# Minibinder design against AmmeMemoRadiSam system protein A

The target is AmmeMemoRadiSam system protein A from Actinomycetota.

Target sequence: MTAPTPSTTCSATPGWARATGETVNRFRSSVVTAYALDADHRAALLDVAVDTVGRALADGHRVLPDPGDEPALAQAAATFVTLERGEALLGCIGTLQATEPLVVNVARNAWNAAFADPRLPSVTTDDYTVMRVKVSVLSPLSPVKARSWRDVHRVVRPGVDGVLVEAPGHRATLLPSVWEKLPDRGEFLDVLWHKAGLRPRDWLPHTKVRRYTTEELTREGPREPVPG

Starting binder sequence: MSIIEAIKRALSLPGDADSNTIVVPMNDPDPEDDLLLRIDFGDRDAPDGERPVTVYVERNGETLFEVSMTRAEWKEFVRRIR

All structures and outcomes here are computed predictions, plausible but not verified by measurement.

## Trial 1: p.Asp18Ser + p.Val23Ser + p.Asp28Glu

With p.Asp18Ser + p.Val23Ser + p.Asp28Glu, predicted binding stays about where it is. In the starting binder, Asp18 forms a salt bridge with target Arg171, Val23 rests against target His194, and Asp28 has no lasting contact. The variant cannot be placed reliably on the target, so its contacts cannot explain the result. The starting binder remains the working design.

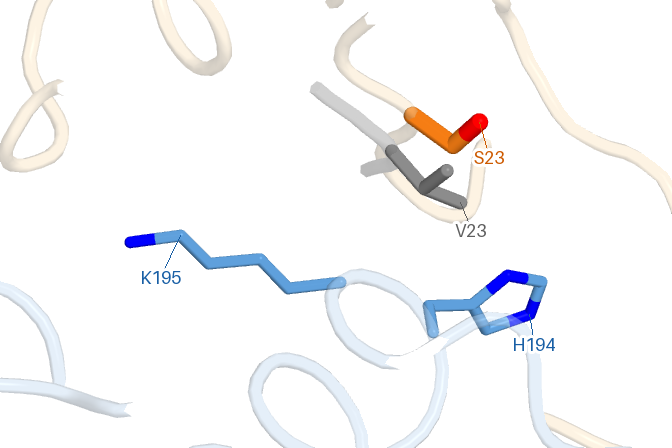
The binder change p.Val23Ser near target His194 and Lys195, with the old side chain gray, the new one orange and target residues blue. Throughout, dashed lines are the polar contacts of just the one model drawn; the discussion ignores those that don't recur across predictions.

## Trial 2: p.Gly15Met + p.Ser19Asp

The predicted outcome of p.Gly15Met + p.Ser19Asp is a large gain in binding. Gly15, in a binder loop, makes a backbone hydrogen bond with target Cys92. Met15 keeps it, adds another with target Gly94, and lays its side chain against target Ile93, Pro118 and Arg119. Binder position 19 goes from no stable contact to grazing target Pro118, while binder Ile22 leaves target Arg119.

The flexible, nonpolar methionine probably fills space that glycine leaves empty, although neither change is tested alone. Both enter the working design.

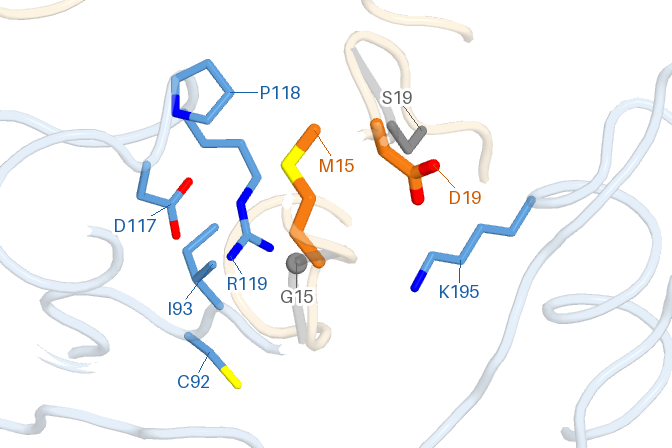
The changes p.Gly15Met + p.Ser19Asp with target Cys92, Ile93, Pro118 and Arg119.

## Trial 3: p.Phe41Gly

The computed binding call for p.Phe41Gly is a loss. The binder's loop residue Phe41 lies against target Pro118 and Arg119, and glycine keeps neither contact. The ring likely covers the proline and the nonpolar stem of the arginine, a surface that glycine has no side chain to reach. Phe41 stays.

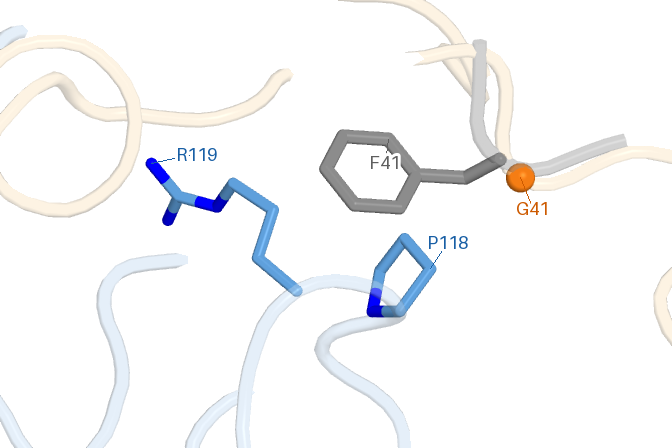
The change p.Phe41Gly beside target Pro118 and Arg119.

## Trial 4: p.Leu11Asp

With p.Leu11Asp, predicted binding goes down sharply. Leu11, in the binder's first helix, sits against target Arg119. An aspartate might seem a natural partner for arginine, but the variant has no dependable modelled position. One inference is that the site needs nonpolar contact, which a short, charged side chain cannot supply. Leu11 stays.

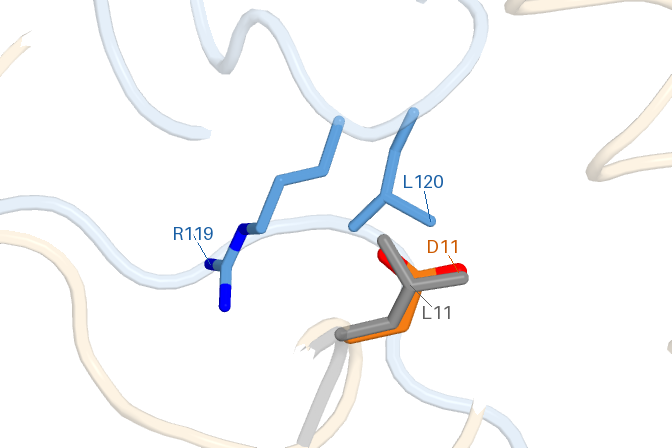
The change p.Leu11Asp beside target Arg119 and Leu120.

## Trial 5: p.Val78Ile

The modelled outcome of p.Val78Ile is no real change in binding. Val78, in the binder's second helix, contacts target Pro121. Isoleucine brushes target Arg119, Leu120 and Pro121, and binder Arg82 loses contact with that proline. A slightly larger branched hydrocarbon appears tolerated without adding anything, and the working design keeps Val78.

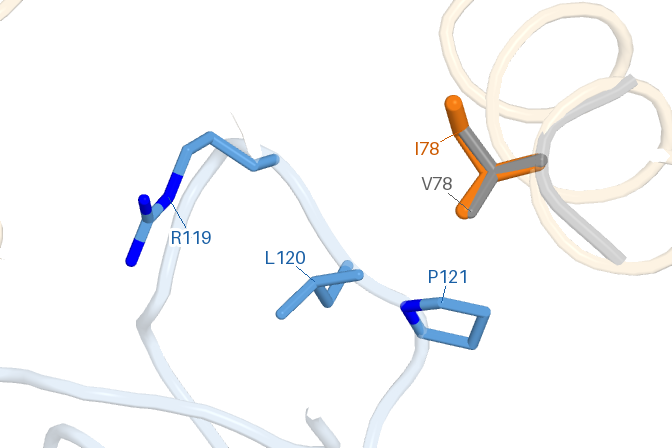
The change p.Val78Ile with target Arg119, Leu120 and Pro121.

## Trial 6: p.Leu13Gln + p.Val24Ile + p.Val78Arg

For p.Leu13Gln + p.Val24Ile + p.Val78Arg, the predicted binding call is a loss. Binder loop position 13 keeps its backbone hydrogen bond to target Arg119, and strand position 24 has no stable contact either way. Binder Arg78 still meets target Pro121 and adds a hydrogen bond to the backbone of target Arg119.

However, the binder shifts. Its Pro14 gives up target Val178 and Lys195 while gaining target Cys10, and its Val23 leaves target His194. Either polar replacement could be responsible, and none of the changes is kept.

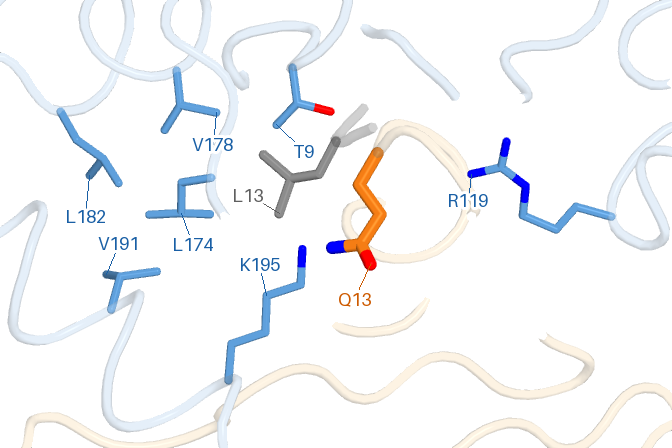
The change p.Leu13Gln among target Arg119, Leu174, Val178 and Lys195.

## Trial 7: p.Val78Gln

Binding is predicted to go down with p.Val78Gln. Glutamine trades valine's contact with target Pro121 for a hydrogen bond to the backbone of target Arg119. The binder shifts, and although its Ile22 regains target Arg119, its Ala10, Arg79 and Arg82 lose contacts with target Arg119, Pro121 and Leu89, respectively.

Both polar replacements at position 78 accompany a shift and a loss, whereas isoleucine is tolerated, which suggests that nonpolar contact helps seat this helix. Val78 stays.

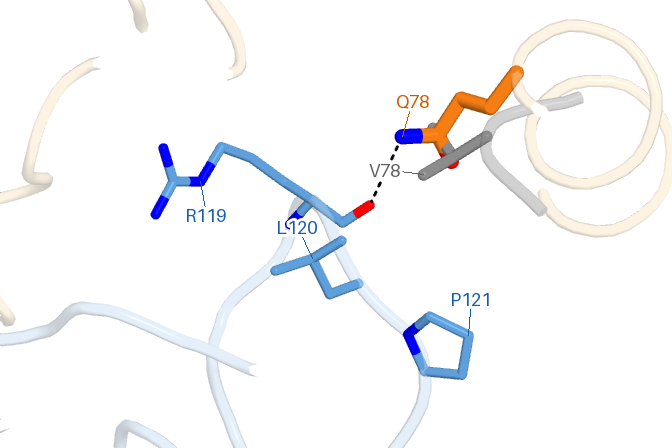
The change p.Val78Gln with target Arg119, Leu120 and Pro121.

## Trial 8: p.Leu11Phe

The expected outcome of p.Leu11Phe is a loss of binding. Phenylalanine lies against target Arg119 as leucine does. Binder Ile22 also reaches that arginine, while binder Arg82 leaves target Pro121. These contacts do not clearly explain the loss. Taken with the aspartate result, it suggests that leucine's shape matters as well as its nonpolar character. Leu11 stays.

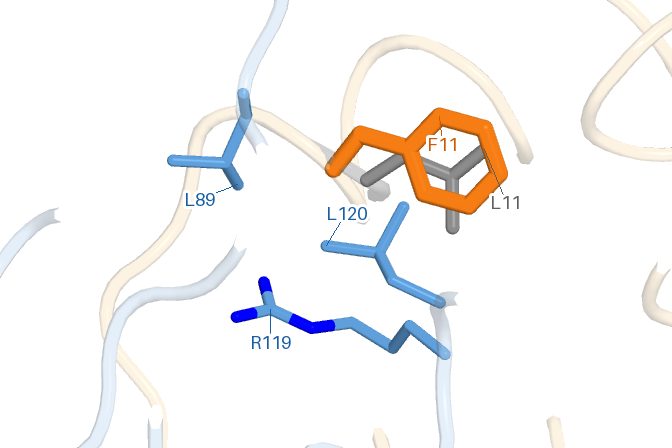
The change p.Leu11Phe near target Leu89, Arg119 and Leu120.

## Trial 9: p.Arg79Lys

The computed binding call for p.Arg79Lys is essentially no change. Either side chain reaches target Pro121 from the binder's second helix, probably because both have a long hydrocarbon stem. Binder Arg82 loses its contact with the same proline at no evident cost. The working design keeps Arg79.

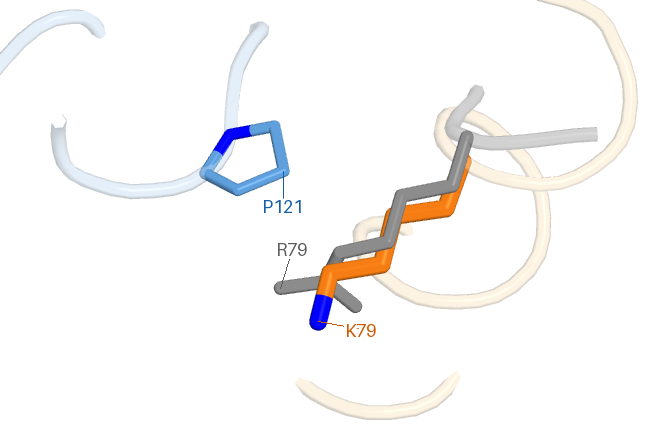
The change p.Arg79Lys beside target Pro121.

## Trial 10: p.Val23Gln

With p.Val23Gln, predicted binding goes up. Val23, on the binder's first strand, only leans on target His194. Glutamine preserves that contact and also hydrogen-bonds to the histidine's backbone, while binder Arg82 leaves target Pro121. The longer side chain and its amide tip probably help by reaching a polar group that valine cannot use. Gln23 joins the working design.

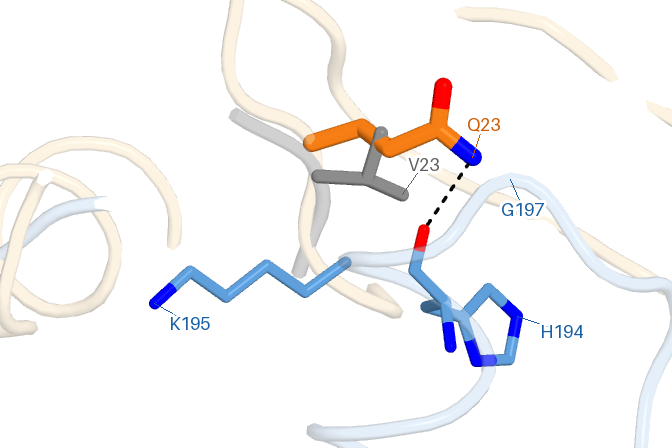
The change p.Val23Gln with target His194, Lys195 and Gly197.

## Trial 11: p.Pro29Phe

The predicted outcome of p.Pro29Phe is a gain in binding. The binder's loop residue Pro29 touches target Asp190 and Pro200, whereas phenylalanine lies against target Pro200 and Arg201. Binder Leu11 also picks up target Leu120. An aromatic ring offers a broad face to proline and arginine, which may explain the gain, though freeing the loop from proline could contribute. Phe29 is carried forward.

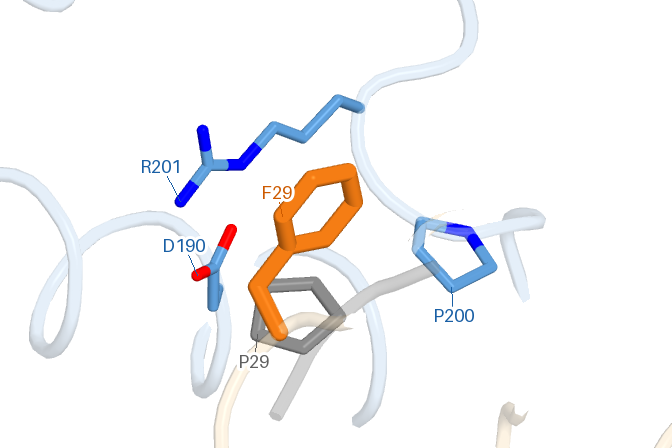
The change p.Pro29Phe with target Asp190, Pro200 and Arg201.

## Trial 12: p.Ala17Glu + p.Arg79Lys

For p.Ala17Glu + p.Arg79Lys, the modelled binding call is no real change. In the binder loop, Glu17 retains alanine's backbone hydrogen bond with target Gly94, adding contact with target Thr95 and a salt bridge to target Arg108. Binder Lys79 still meets target Pro121.

Elsewhere, binder Leu11 leaves target Leu120, and binder Arg71 loses its hydrogen bond to target Pro118. These losses may offset the additions, or the salt bridge may be worth little in competition with water. Neither change is kept.

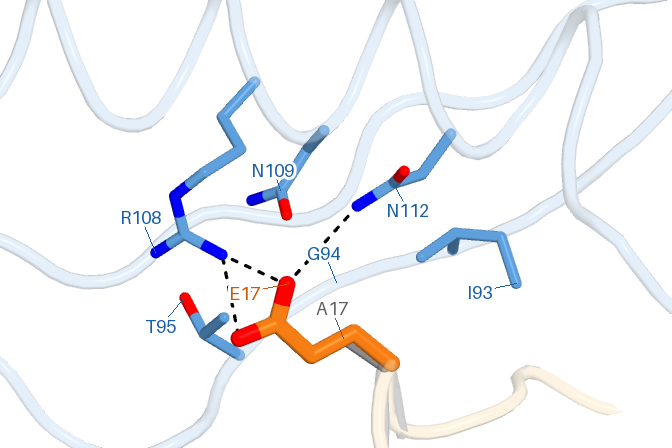
The change p.Ala17Glu near target Gly94, Thr95 and Arg108.

## Trial 13: p.Arg9Tyr + p.Arg44Glu

Binding is expected to go down with p.Arg9Tyr + p.Arg44Glu. In the binder's first helix, Arg9 only skims target Leu182, Glu187 and Val191, and tyrosine settles against that valine. The binder's loop residue Arg44 hydrogen-bonds to the backbone of target Ala116 and contacts target Pro118, while glutamate does neither.

Binder Phe29 also moves from target Pro200 and Arg201 to target Glu187 and Val191, and binder Asp34 loses its hydrogen bond to target His194. The cost could arise at either site, and both changes are dropped.

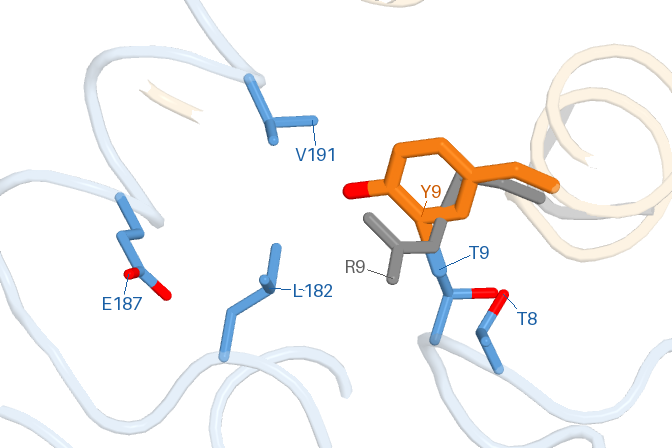
The change p.Arg9Tyr near target Leu182, Glu187 and Val191.

## Trial 14: p.Asp18Arg + p.Asp28Pro + p.Leu36Lys

The computed outcome of p.Asp18Arg + p.Asp28Pro + p.Leu36Lys is a loss of binding. Neither loop aspartate has a lasting target contact in the working design. Binder Arg18 now brings a positive charge close to target Arg171, and binder Pro28 grazes target Glu187. On the binder's second strand, Lys36 contacts target His194 as leucine does.

Binder Leu11, Gln23 and Phe29 each lose a packing contact. Charge repulsion is a plausible cause but cannot be separated from the other effects. The working design is unchanged.

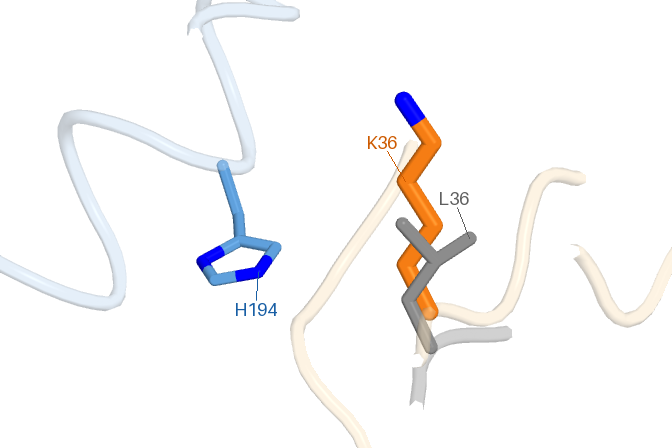
The change p.Leu36Lys beside target His194.

## Trial 15: p.Arg44Asn + p.Lys75Pro

The predicted binding call for p.Arg44Asn + p.Lys75Pro is a loss. The binder's shorter Asn44 lacks arginine's hydrogen bond to target Ala116 and scarcely reaches target Pro118. Binder position 75 still touches target Pro121, but nearby binder Val78 no longer does. Binder Leu11 swaps contact with target Leu120 for a backbone hydrogen bond to target Arg119.

Proline may distort the second helix, or the missing arginine may matter, as it might in trial 13. Neither change is kept.

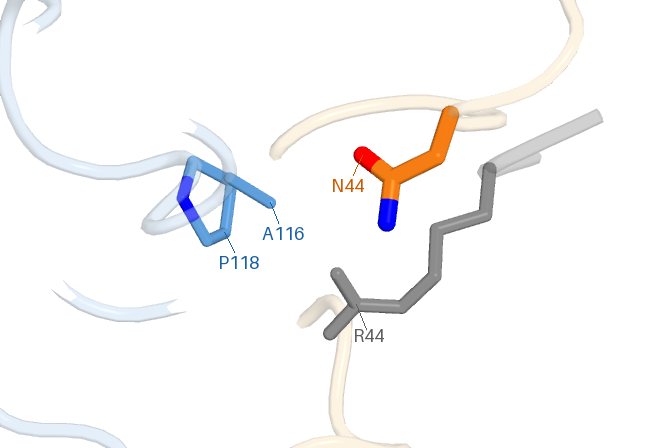
The change p.Arg44Asn near target Ala116 and Pro118.

## Trial 16: p.Gln23Lys

With p.Gln23Lys, modelled binding goes down. Binder Gln23 both rests on target His194 and hydrogen-bonds to its backbone, whereas lysine makes only glancing contact with target His194, Lys195 and Gly197. Length and polarity alone seem insufficient, and the polar group probably has to meet the target backbone at a suitable geometry. The change is dropped.

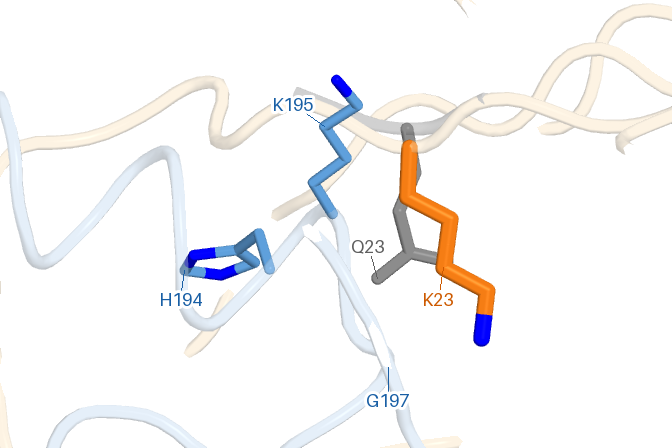
The change p.Gln23Lys with target His194, Lys195 and Gly197.

## Trial 17: p.Gln23His + p.Gly49Thr + p.Phe65Ser

The predicted outcome of p.Gln23His + p.Gly49Thr + p.Phe65Ser is a gain in binding. Binder His23 lies against target His194 and Gly197, and its hydrogen bond goes to the backbone of target Lys195 instead of His194. Binder positions 49, in a loop, and 65, on the fourth strand, have no stable target contact before or after.

Binder Ser12, Leu13 and Ile22 gain contacts with target Lys181, Val178 and Arg119, respectively, while binder Pro25, Arg71 and Arg82 each lose one. Histidine's flat, polar ring plausibly suits the site, but the other changes could act through the fold. All three enter the working design.

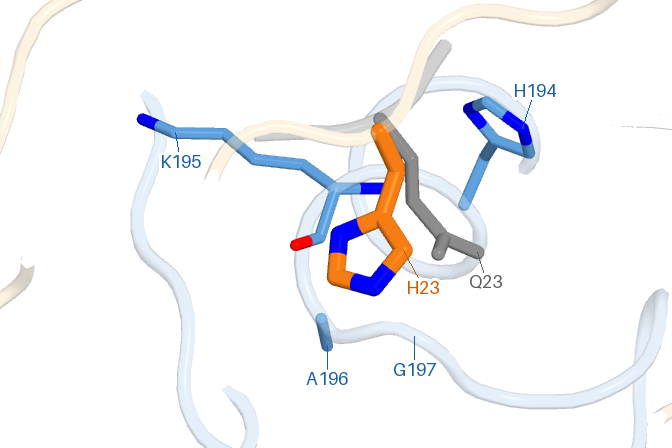
The change p.Gln23His with target His194, Lys195, Ala196 and Gly197.

## Trial 18: p.Ala17Pro

The computed binding call for p.Ala17Pro is a loss. Proline touches target Ile93, Gly94 and Thr95 but gives up alanine's backbone hydrogen bond with that glycine. Binder Ser12 also loses its backbone bond to target Lys181, while binder Leu11 gains one to target Arg119.

Proline has no backbone amide hydrogen to donate and restricts the loop, which may explain why it fares worse than the glutamate of trial 12. Ala17 stays.

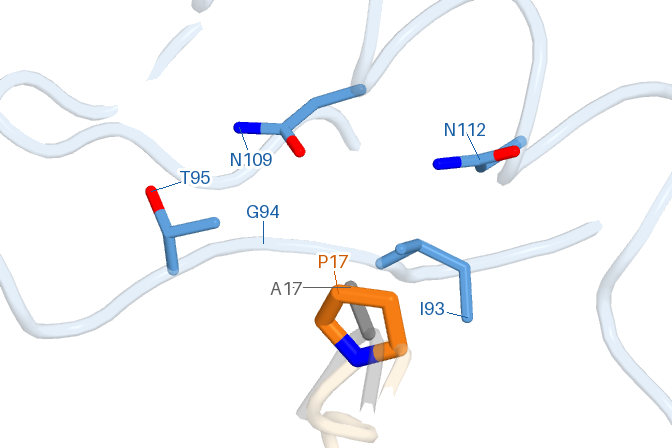
The change p.Ala17Pro near target Ile93, Gly94 and Thr95.

## The final design and what the target favors

The best design is the one from trial 17, carrying p.Gly15Met + p.Ser19Asp + p.Val23His + p.Pro29Phe + p.Gly49Thr + p.Phe65Ser. Its predicted binding is far better than that of the starting binder, and its interface is modelled with confidence.

Final binder sequence: MSIIEAIKRALSLPMDADDNTIHVPMNDFDPEDDLLLRIDFGDRDAPDTERPVTVYVERNGETLSEVSMTRAEWKEFVRRIR

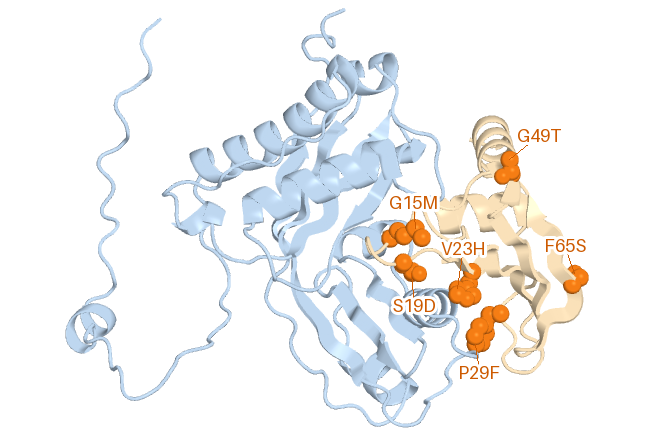
The whole final complex, with the target pale blue, the binder pale orange and side chains that differ from the start as orange spheres.

The predictions favor nonpolar cover for the target loop from Pro118 to Pro121. On the binder, that means leucine at 11, phenylalanine at 41 and valine or isoleucine at 78, with arginine or lysine equally suitable at 79. They also favor backbone pairing of binder positions 15 and 17 with target Cys92 and Gly94. Methionine at 15, introduced together with aspartate at 19, links these two target surfaces.

Near target His194, the predictions favor a side chain at binder position 23 that both packs closely and hydrogen-bonds to the target backbone: glutamine, or histidine alongside its two companion changes. An aromatic ring at binder position 29 suits target Pro200 and Arg201.

The predictions disfavor aspartate or phenylalanine at binder position 11, proline at 17, lysine at 23, glycine at 41 and glutamine at 78. Less certainly, because the changes come in groups, they argue against replacing binder Arg44, placing proline in the second helix, or bringing positive charge close to target Arg171. An added hydrogen bond or salt bridge does not ensure better predicted binding when existing contacts are lost along the way.